Student: The target is Transposase IS110-like N-terminal domain-containing protein, from Bacillota.

Target sequence: MEILIERCCGLDVHKKSITACIITPKGKEIRSFETLTRRLVDLVDWIKSERCSHVAMESTGDYWKPIYNLLELEDVKPIVVNAQHIKAVPGEKRM

Starting minibinder: MKISKEDLVELLREIKEEVKKEELNEDAYFEAMSRMMLADAPFVRQLRKELDEEEAEEILEELEEEMEEILEEFEEEIEEEERRRRG

Predicted structure:
């Protein structure tokens, strides 16, 4: 059985860390990553392994920019949001 | 083909200097970081493919410490420029 937003990832980017939340039909998983290239490669692999259809990043200053460019190089196209949430569209989960 | 960690670190320093020539501000910091991460990512994947996980991670940790030093130096250069302008 499929949910409207089946597989999504939210990223909350700070200077030295990224909190990533992936929500799938299995549930919700949160992981933290240092803003180091090797850790970002791990994050990309995790996003891809979960087959996320939507990836959103919360903007905190300009630290999202290098992360966005790396994800895009790896064929992950996030949407940068100027919002207080890093989750999938908030209202849809409340159905 | 293959490059060493030392070759990559030299490239990261060249990236910083190249960006610095264009501008010396916070935008330059993030541009340099972005270019450095793009240069690093293939090396991460190459080492993990060729070496045991622990061996690769040790080398990558060293690389990232050196990259952090380069970026800290750049931050200091930006701060010095800011002080000069306030002077």
């Amino acid at each position: 059985m499929e949910i409207l937003i089946e597989r999504c990832c939210g990223l909350d980017v700070h200077k030295k860390s990224i909190t990533a939340c992936i929500i799938t039909p299995k549930g919700k998983e949160i992981r933290s990553f240092e803003t180091l290239t090797r850790r970002l490669v791990d994050l990309v692999d995790w996003i891809k392994s979960e087959r996320c259809s939507h990836v959103a990043m919360e903007s905190t200053g300009d630290y999202w920019k290098p992360i966005y460019n790396l994800l895009e190089l790896e064929d992950v196209k996030p949407i940068v949001v100027n919002a207080q949430h890093i989750k999938a569209v908030p209202g849809e989960k409340r159905m | 083909m293959k490059i060493s960690k030392e070759d990559l670190v030299e490239l990261l320093r060249e990236i910083k200097e190249e960006v610095k020539k264009e501008e010396l501000n916070e935008d330059a910091y993030f541009e340099a970081m972005s270019r450095m991460m793009l240069a690093d990512a293939p090396f991460v994947r190459q080492l993990r493919k060729e070496l045991d996980e622990e061996e690769a991670e040790e080398i990558l940790e060293e690389l990232e410490e050196e990259m952090e030093e380069i970026l800290e130096e750049f931050e200091e250069e930006i701060e010095e420029e800011e002080r000069r302008r306030r002077g």

Tutor: All structures and binding outcomes here are predictions, with no affinity measurements behind them.

Student: The first design makes the binder edits Ala41→Gln, Glu64→Leu and Glu68→Met. Ala41 and Glu68 only graze the target, while Glu64 touches its Leu36 and salt-bridges its Arg38.

Tutor: This is expected to reduce affinity sharply, and no reliable pose emerges. Lost charge pairing or crowding at position 41 could be responsible.

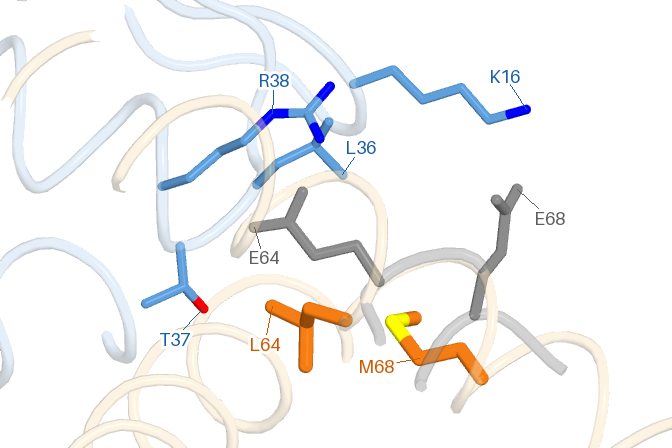
Glu64→Leu and Glu68→Met overlaid on the earlier pose (old gray, new orange), with target Lys16, Leu36, Thr37 and Arg38 in blue. In every panel, a dashed line is a polar contact in that particular model; the text counts only contacts that most of the models share.

Student: What about Lys5→Ala, Met33→Tyr and Glu64→Asp? Lys5 has no steady contact, and Met33 meets target Pro66.

Tutor: Predicted affinity is about unchanged. Tyr33 and Asp64 keep their predecessors' contacts, probably explaining the tolerance.

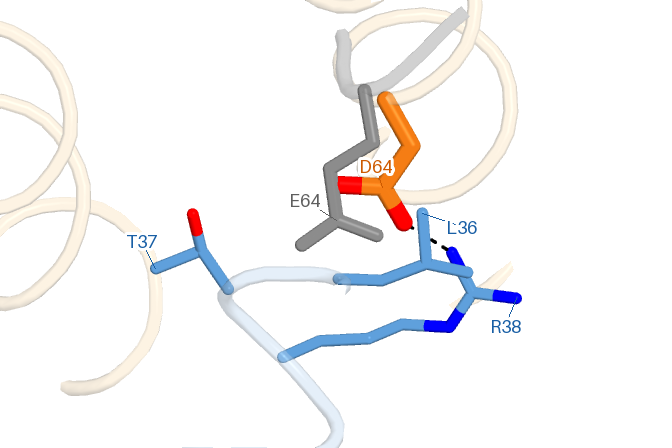
Glu64→Asp overlaid near target Leu36, Thr37 and Arg38.

Student: And Leu8→Met, Val9→Ile and Leu60→Val? Only Leu60 contacts the target, at Arg38.

Tutor: They are expected to reduce affinity. Val60 still reaches target Arg38, but binder Glu57 loses its salt bridge to target Arg39, suggesting a looser fit.

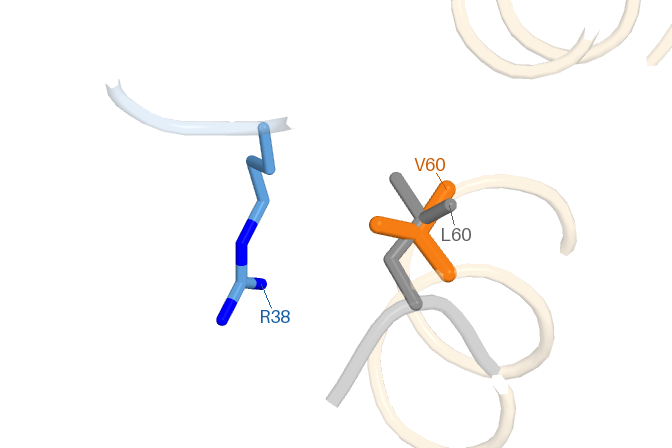
Leu60→Val beside target Arg38.

Student: Next come Ser34→Leu, Met37→Arg and Ala41→Glu. Ser34 hydrogen-bonds to target Asn69, and Met37 rests against target Leu40.

Tutor: A large reduction in affinity is expected, with no dependable placement. Leucine cannot make that hydrogen bond, and the new charges may suit this nonpolar patch poorly.

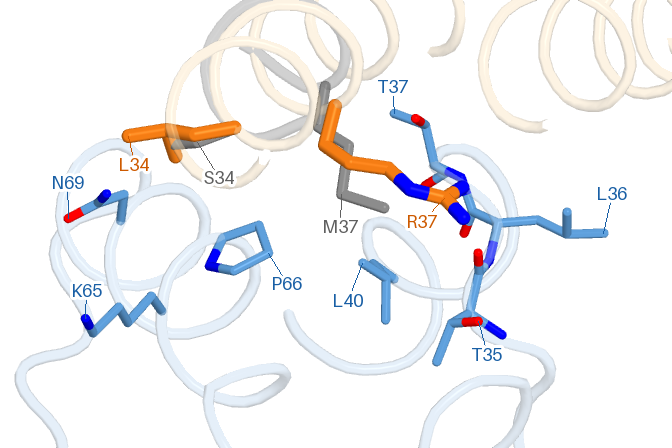
Met37→Arg and Ser34→Leu overlaid near target Leu40, Pro66 and Asn69.

Student: How about Phe30→Glu, Ser34→Phe and Arg45→Tyr? Phe30 covers target Asp62, Tyr63 and Pro66; Arg45 touches target Val41 and salt-bridges target Asp45 and Glu74.

Tutor: These are expected to reduce affinity greatly. The pose is uncertain, but tyrosine lacks arginine's charge, and Glu30 might repel target Asp62.

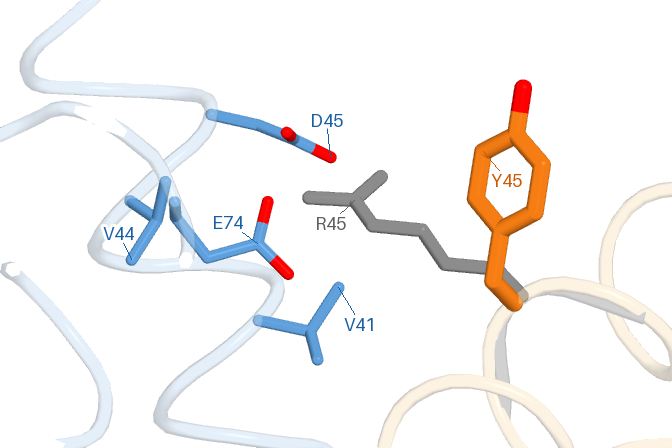
Arg45→Tyr overlaid near target Val41, Asp45 and Glu74.

Student: What of Lys5→Val, Gln46→Ala and Leu63→Val, where no original residue steadily contacts the target?

Tutor: Reduced affinity is predicted. The replacements make no steady contact either, and although binder Phe30 leaves target Pro66, the cause is unclear.

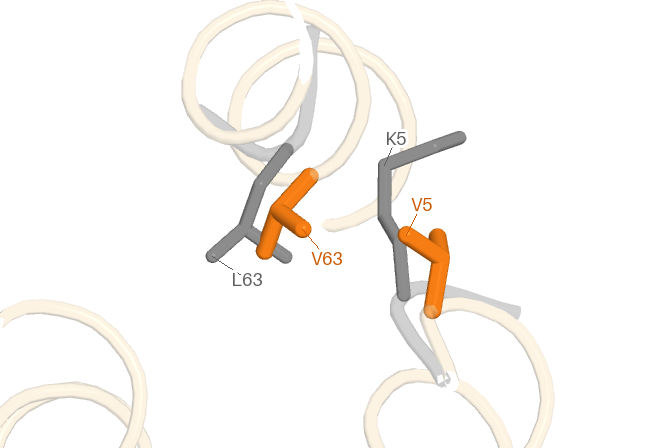
Lys5→Val and Leu63→Val, with no target residue close enough to draw.

Student: Take Phe30→Leu, Leu60→Glu and Glu64→Trp. Phe30 lies against target Tyr63 and its neighbors, the other two against target Arg38.

Tutor: Expect a steep reduction in affinity. Leu30 and Glu60 keep those contacts, while Trp64 spans target Leu36 to Arg38 without a salt bridge. Binder Val44 loses target Arg38, so disturbed packing may contribute.

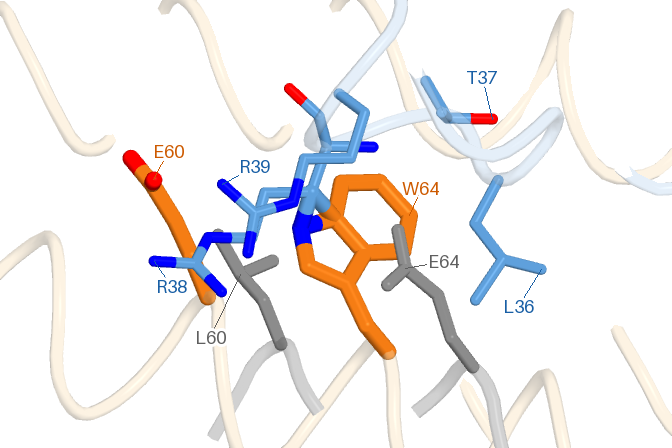
Glu64→Trp and Leu60→Glu beside target Leu36 through Arg39.

Student: And Met37→Phe, Leu38→Asn and Arg48→Gln? Met37 meets target Leu40, and Leu38 target Leu70 and Leu73. Arg48 pairs with target Asp42 and hydrogen-bonds to target Arg38's backbone.

Tutor: The set is expected to reduce affinity severely, leaving no trustworthy pose. It plausibly sacrifices both hydrophobic contact and a salt bridge.

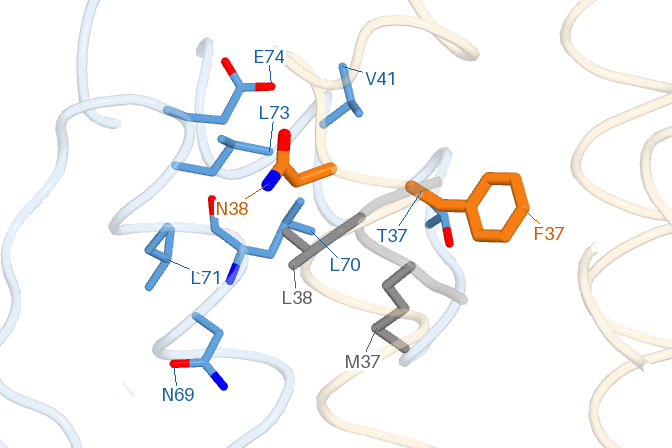
Met37→Phe and Leu38→Asn overlaid near target Thr37, Leu70 and Leu73.

Student: What happens with Met33→Tyr, Asp40→Glu and Glu64→Arg? The originals touch target Pro66, Thr37 and Arg38, respectively.

Tutor: Expected affinity stays about level. Arg64 puts a like charge near target Arg38, perhaps offset by new hydrogen bonds from Tyr33 to target Thr35's backbone and from Glu40 to target Thr37.

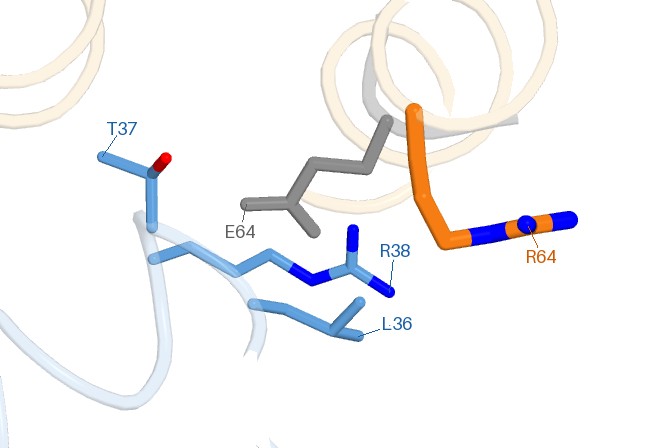
Glu64→Arg beside target Leu36, Thr37 and Arg38.

Student: Then Arg45→Glu and Glu75→Asp? Arg45 pairs with target Asp45 and Glu74, and Glu75 with target Lys15.

Tutor: Together they are expected to reduce affinity sharply. Those salt bridges vanish, and Glu45 sits near target Glu74, where repulsion is likely.

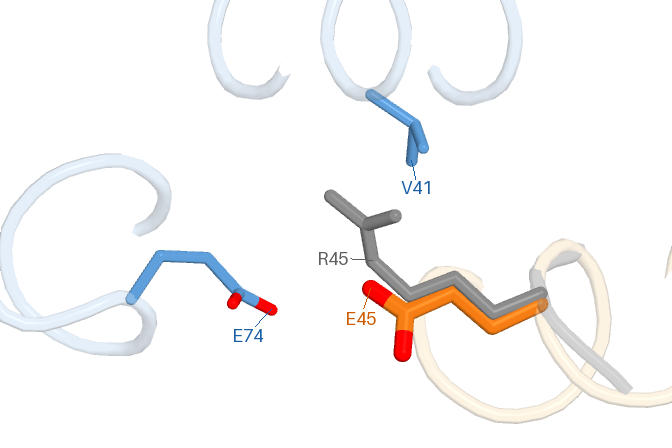
Arg45→Glu overlaid near target Val41 and Glu74.

Student: Consider Leu38→Tyr, Arg48→Lys and Glu64→Met. The old residues' target partners include Leu73, Asp42 and Arg38, respectively.

Tutor: Greatly reduced affinity is predicted, and the binding position is unresolved. Tyrosine may be too bulky, and lysine may not reproduce arginine's hydrogen bonds.

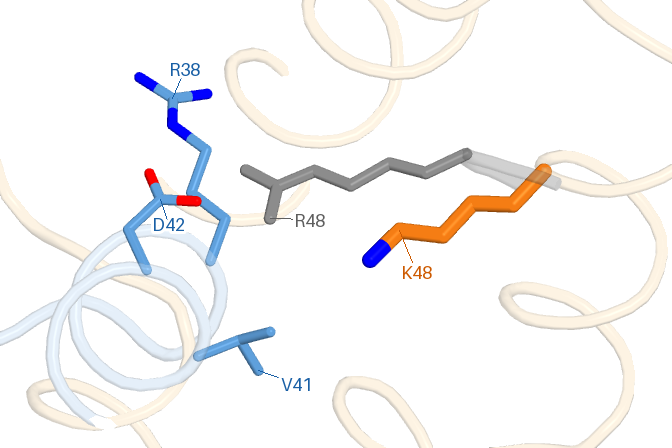
Arg48→Lys overlaid near target Arg38, Val41 and Asp42.

Student: What about Met37→Ala and Glu68→Ala? Met37 contacts target Leu40, while Glu68 just brushes target Lys16.

Tutor: They are expected to reduce affinity. Ala37 hardly reaches the target, and binder Leu38 loses target Leu70 and Leu73, suggesting an underfilled hydrophobic patch.

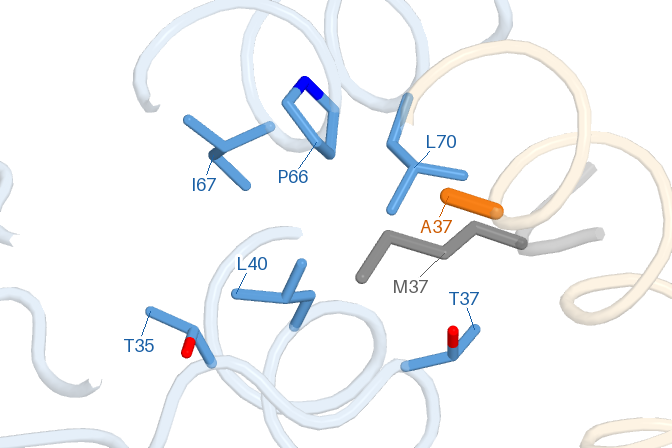
Met37→Ala near target Thr37, Leu40, Pro66 and Leu70.

Student: And Arg45→Ile with Leu60→Ile? Arg45 bridges target Asp45 and Glu74; Leu60 leans on target Arg38.

Tutor: The prediction is a large reduction in affinity, without a convincing pose. Losing arginine's charge is a likely cause, though neither edit is isolated.

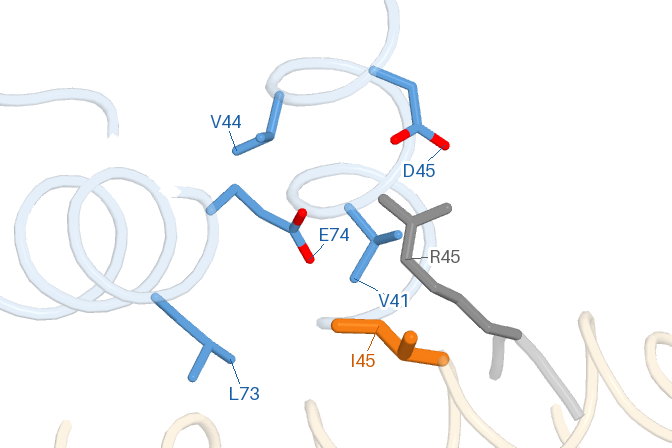
Arg45→Ile near target Val41, Asp45 and Glu74.

Student: How do Met33→Tyr, Asp40→Asn and Glu64→Asp fare? Again, the originals meet target Pro66, Thr37 and Arg38.

Tutor: They are expected to enhance affinity, and all carry forward in the best design so far. Tyr33 adds target Tyr63, Asn40 keeps target Thr37, and Asp64 hydrogen-bonds to that threonine's backbone while retaining the salt bridge. Tyr33 and Asp64 bring no gain alongside Lys5→Ala, so Asn40 may help, perhaps by removing a negative charge near Asp64.

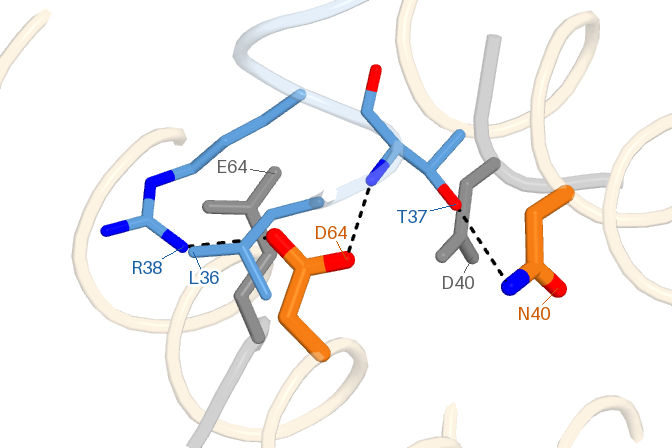
Glu64→Asp and Asp40→Asn beside target Leu36, Thr37 and Arg38.

Student: From there, what about Asp64→Asn and Glu82→Asp? Asp64 engages target Leu36, Thr37 and Arg38; Glu82 has no steady partner.

Tutor: Against the best design so far, this is expected to reduce affinity greatly. Asn64 keeps only target Leu36, so losing the hydrogen bond and salt bridge probably matters here, although Arg64 is tolerated with different neighbors.

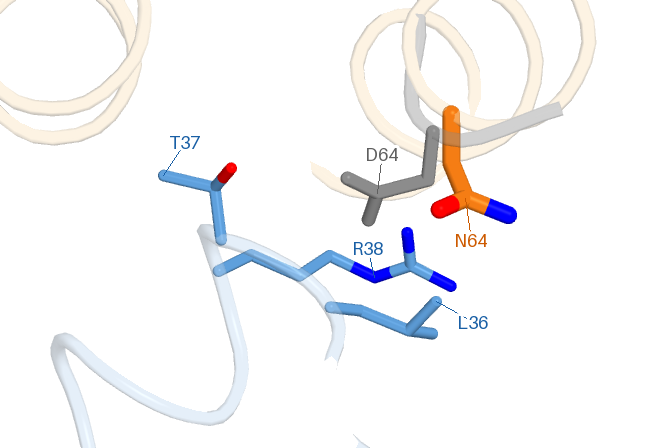
Asp64→Asn beside target Leu36, Thr37 and Arg38.

Student: And Arg45→Asn with Arg48→His? These arginines pair with target Asp45, Glu74 and Asp42.

Tutor: Sharply reduced affinity is expected, with no settled pose. That acidic patch presumably needs long, positive side chains.

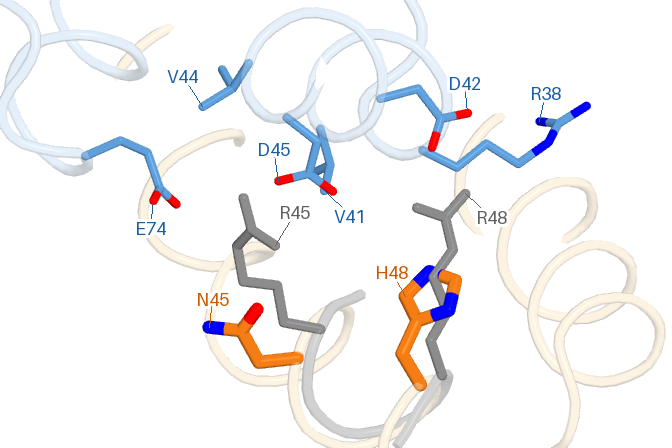
Arg45→Asn and Arg48→His overlaid near target Asp42, Asp45 and Glu74.

Student: Next are Arg45→Ala, Glu75→Gln and Ile78→Glu. Arg45 meets the acidic patch, Glu75 pairs with target Lys15, and Ile78 lacks steady contact.

Tutor: These are expected to reduce affinity severely, and the binder cannot be placed reliably. Every design replacing Arg45 fares similarly, making that edit the main suspect.

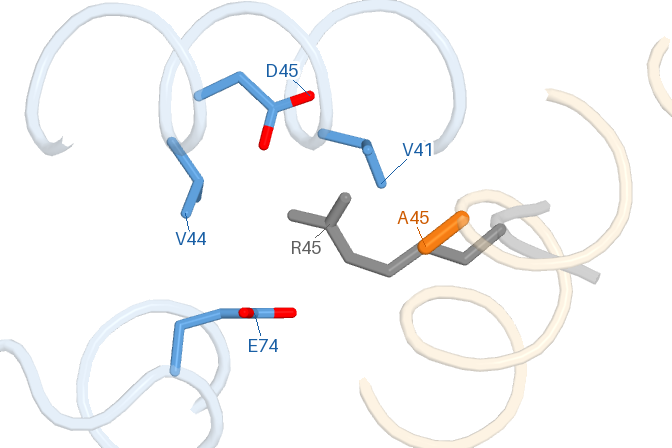
Arg45→Ala overlaid near target Val41, Asp45 and Glu74.

Student: What of Met37→Leu and Leu47→Ala? Met37 now touches target Thr37, Leu40, Pro66 and Leu70; Leu47 has no lasting contact.

Tutor: Enhanced affinity is expected, so both edits join the best design so far. Leu37 keeps those partners except Leu70, and binder Phe30 regains a lost contact with target Pro66. The less flexible leucine may fit better, though Ala47 could contribute indirectly.

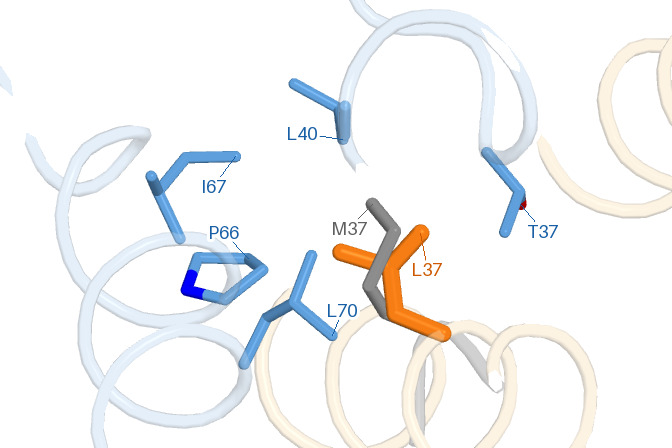
Met37→Leu among target Thr37, Leu40, Pro66 and Leu70.

Student: And Glu75→Gln with Ile78→Leu? Only Glu75 has a steady partner, target Lys15.

Tutor: Predicted affinity holds roughly steady, and neither edit is kept. Gln75 merely skims target Lys15 and Tyr63, so the salt bridge seems dispensable.

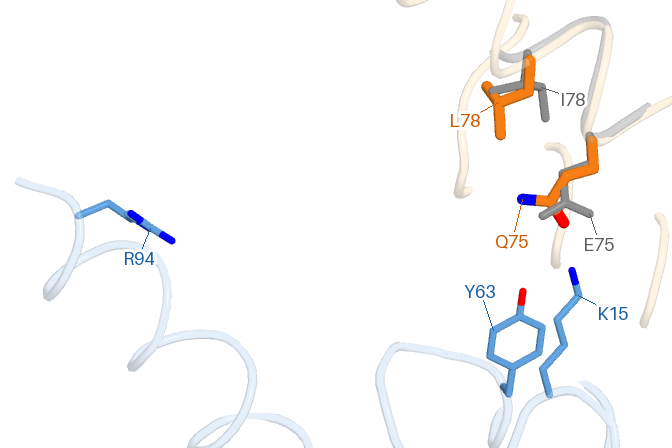
Glu75→Gln and Ile78→Leu near target Lys15, Tyr63 and Arg94.

Student: Which design is best overall?

Tutor: The one carrying Met33→Tyr, Met37→Leu, Asp40→Asn, Leu47→Ala and Glu64→Asp, which together are expected to enhance affinity greatly over the start, with a confidently modelled interface.

Final sequence: MKISKEDLVELLREIKEEVKKEELNEDAYFEAYSRMLLANAPFVRQARKELDEEEAEEILEELDEEMEEILEEFEEEIEEEERRRRG

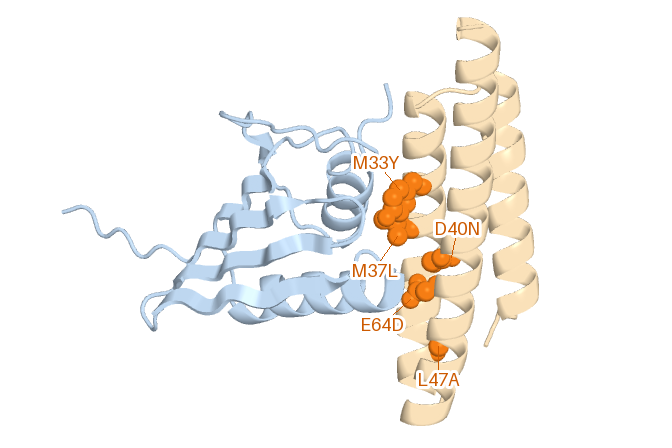
The final complex, with the target pale blue, the binder pale orange and changed side chains as orange spheres.

Student: So what does this target want from a binder?

Tutor: On the binder's second helix, the predictions favor arginines at 45 and 48, facing target Asp45, Glu74 and Asp42. They also favor a hydrophobic face of Phe30, Tyr33, Leu37 and Leu38 across target Tyr63, Pro66, Leu40 and Leu73, with small Ser34 bonding to target Asn69 and neutral Asn40 beside target Thr37. On the third helix, they favor Leu60 against target Arg38 and short, acidic Asp64 reaching both that arginine and the nearby backbone.

They disfavor replacing the arginines, putting bulk at 34, shrinking or charging 37, or neutralizing Asp64. Because the edits come in groups, each of these single-position preferences remains an inference.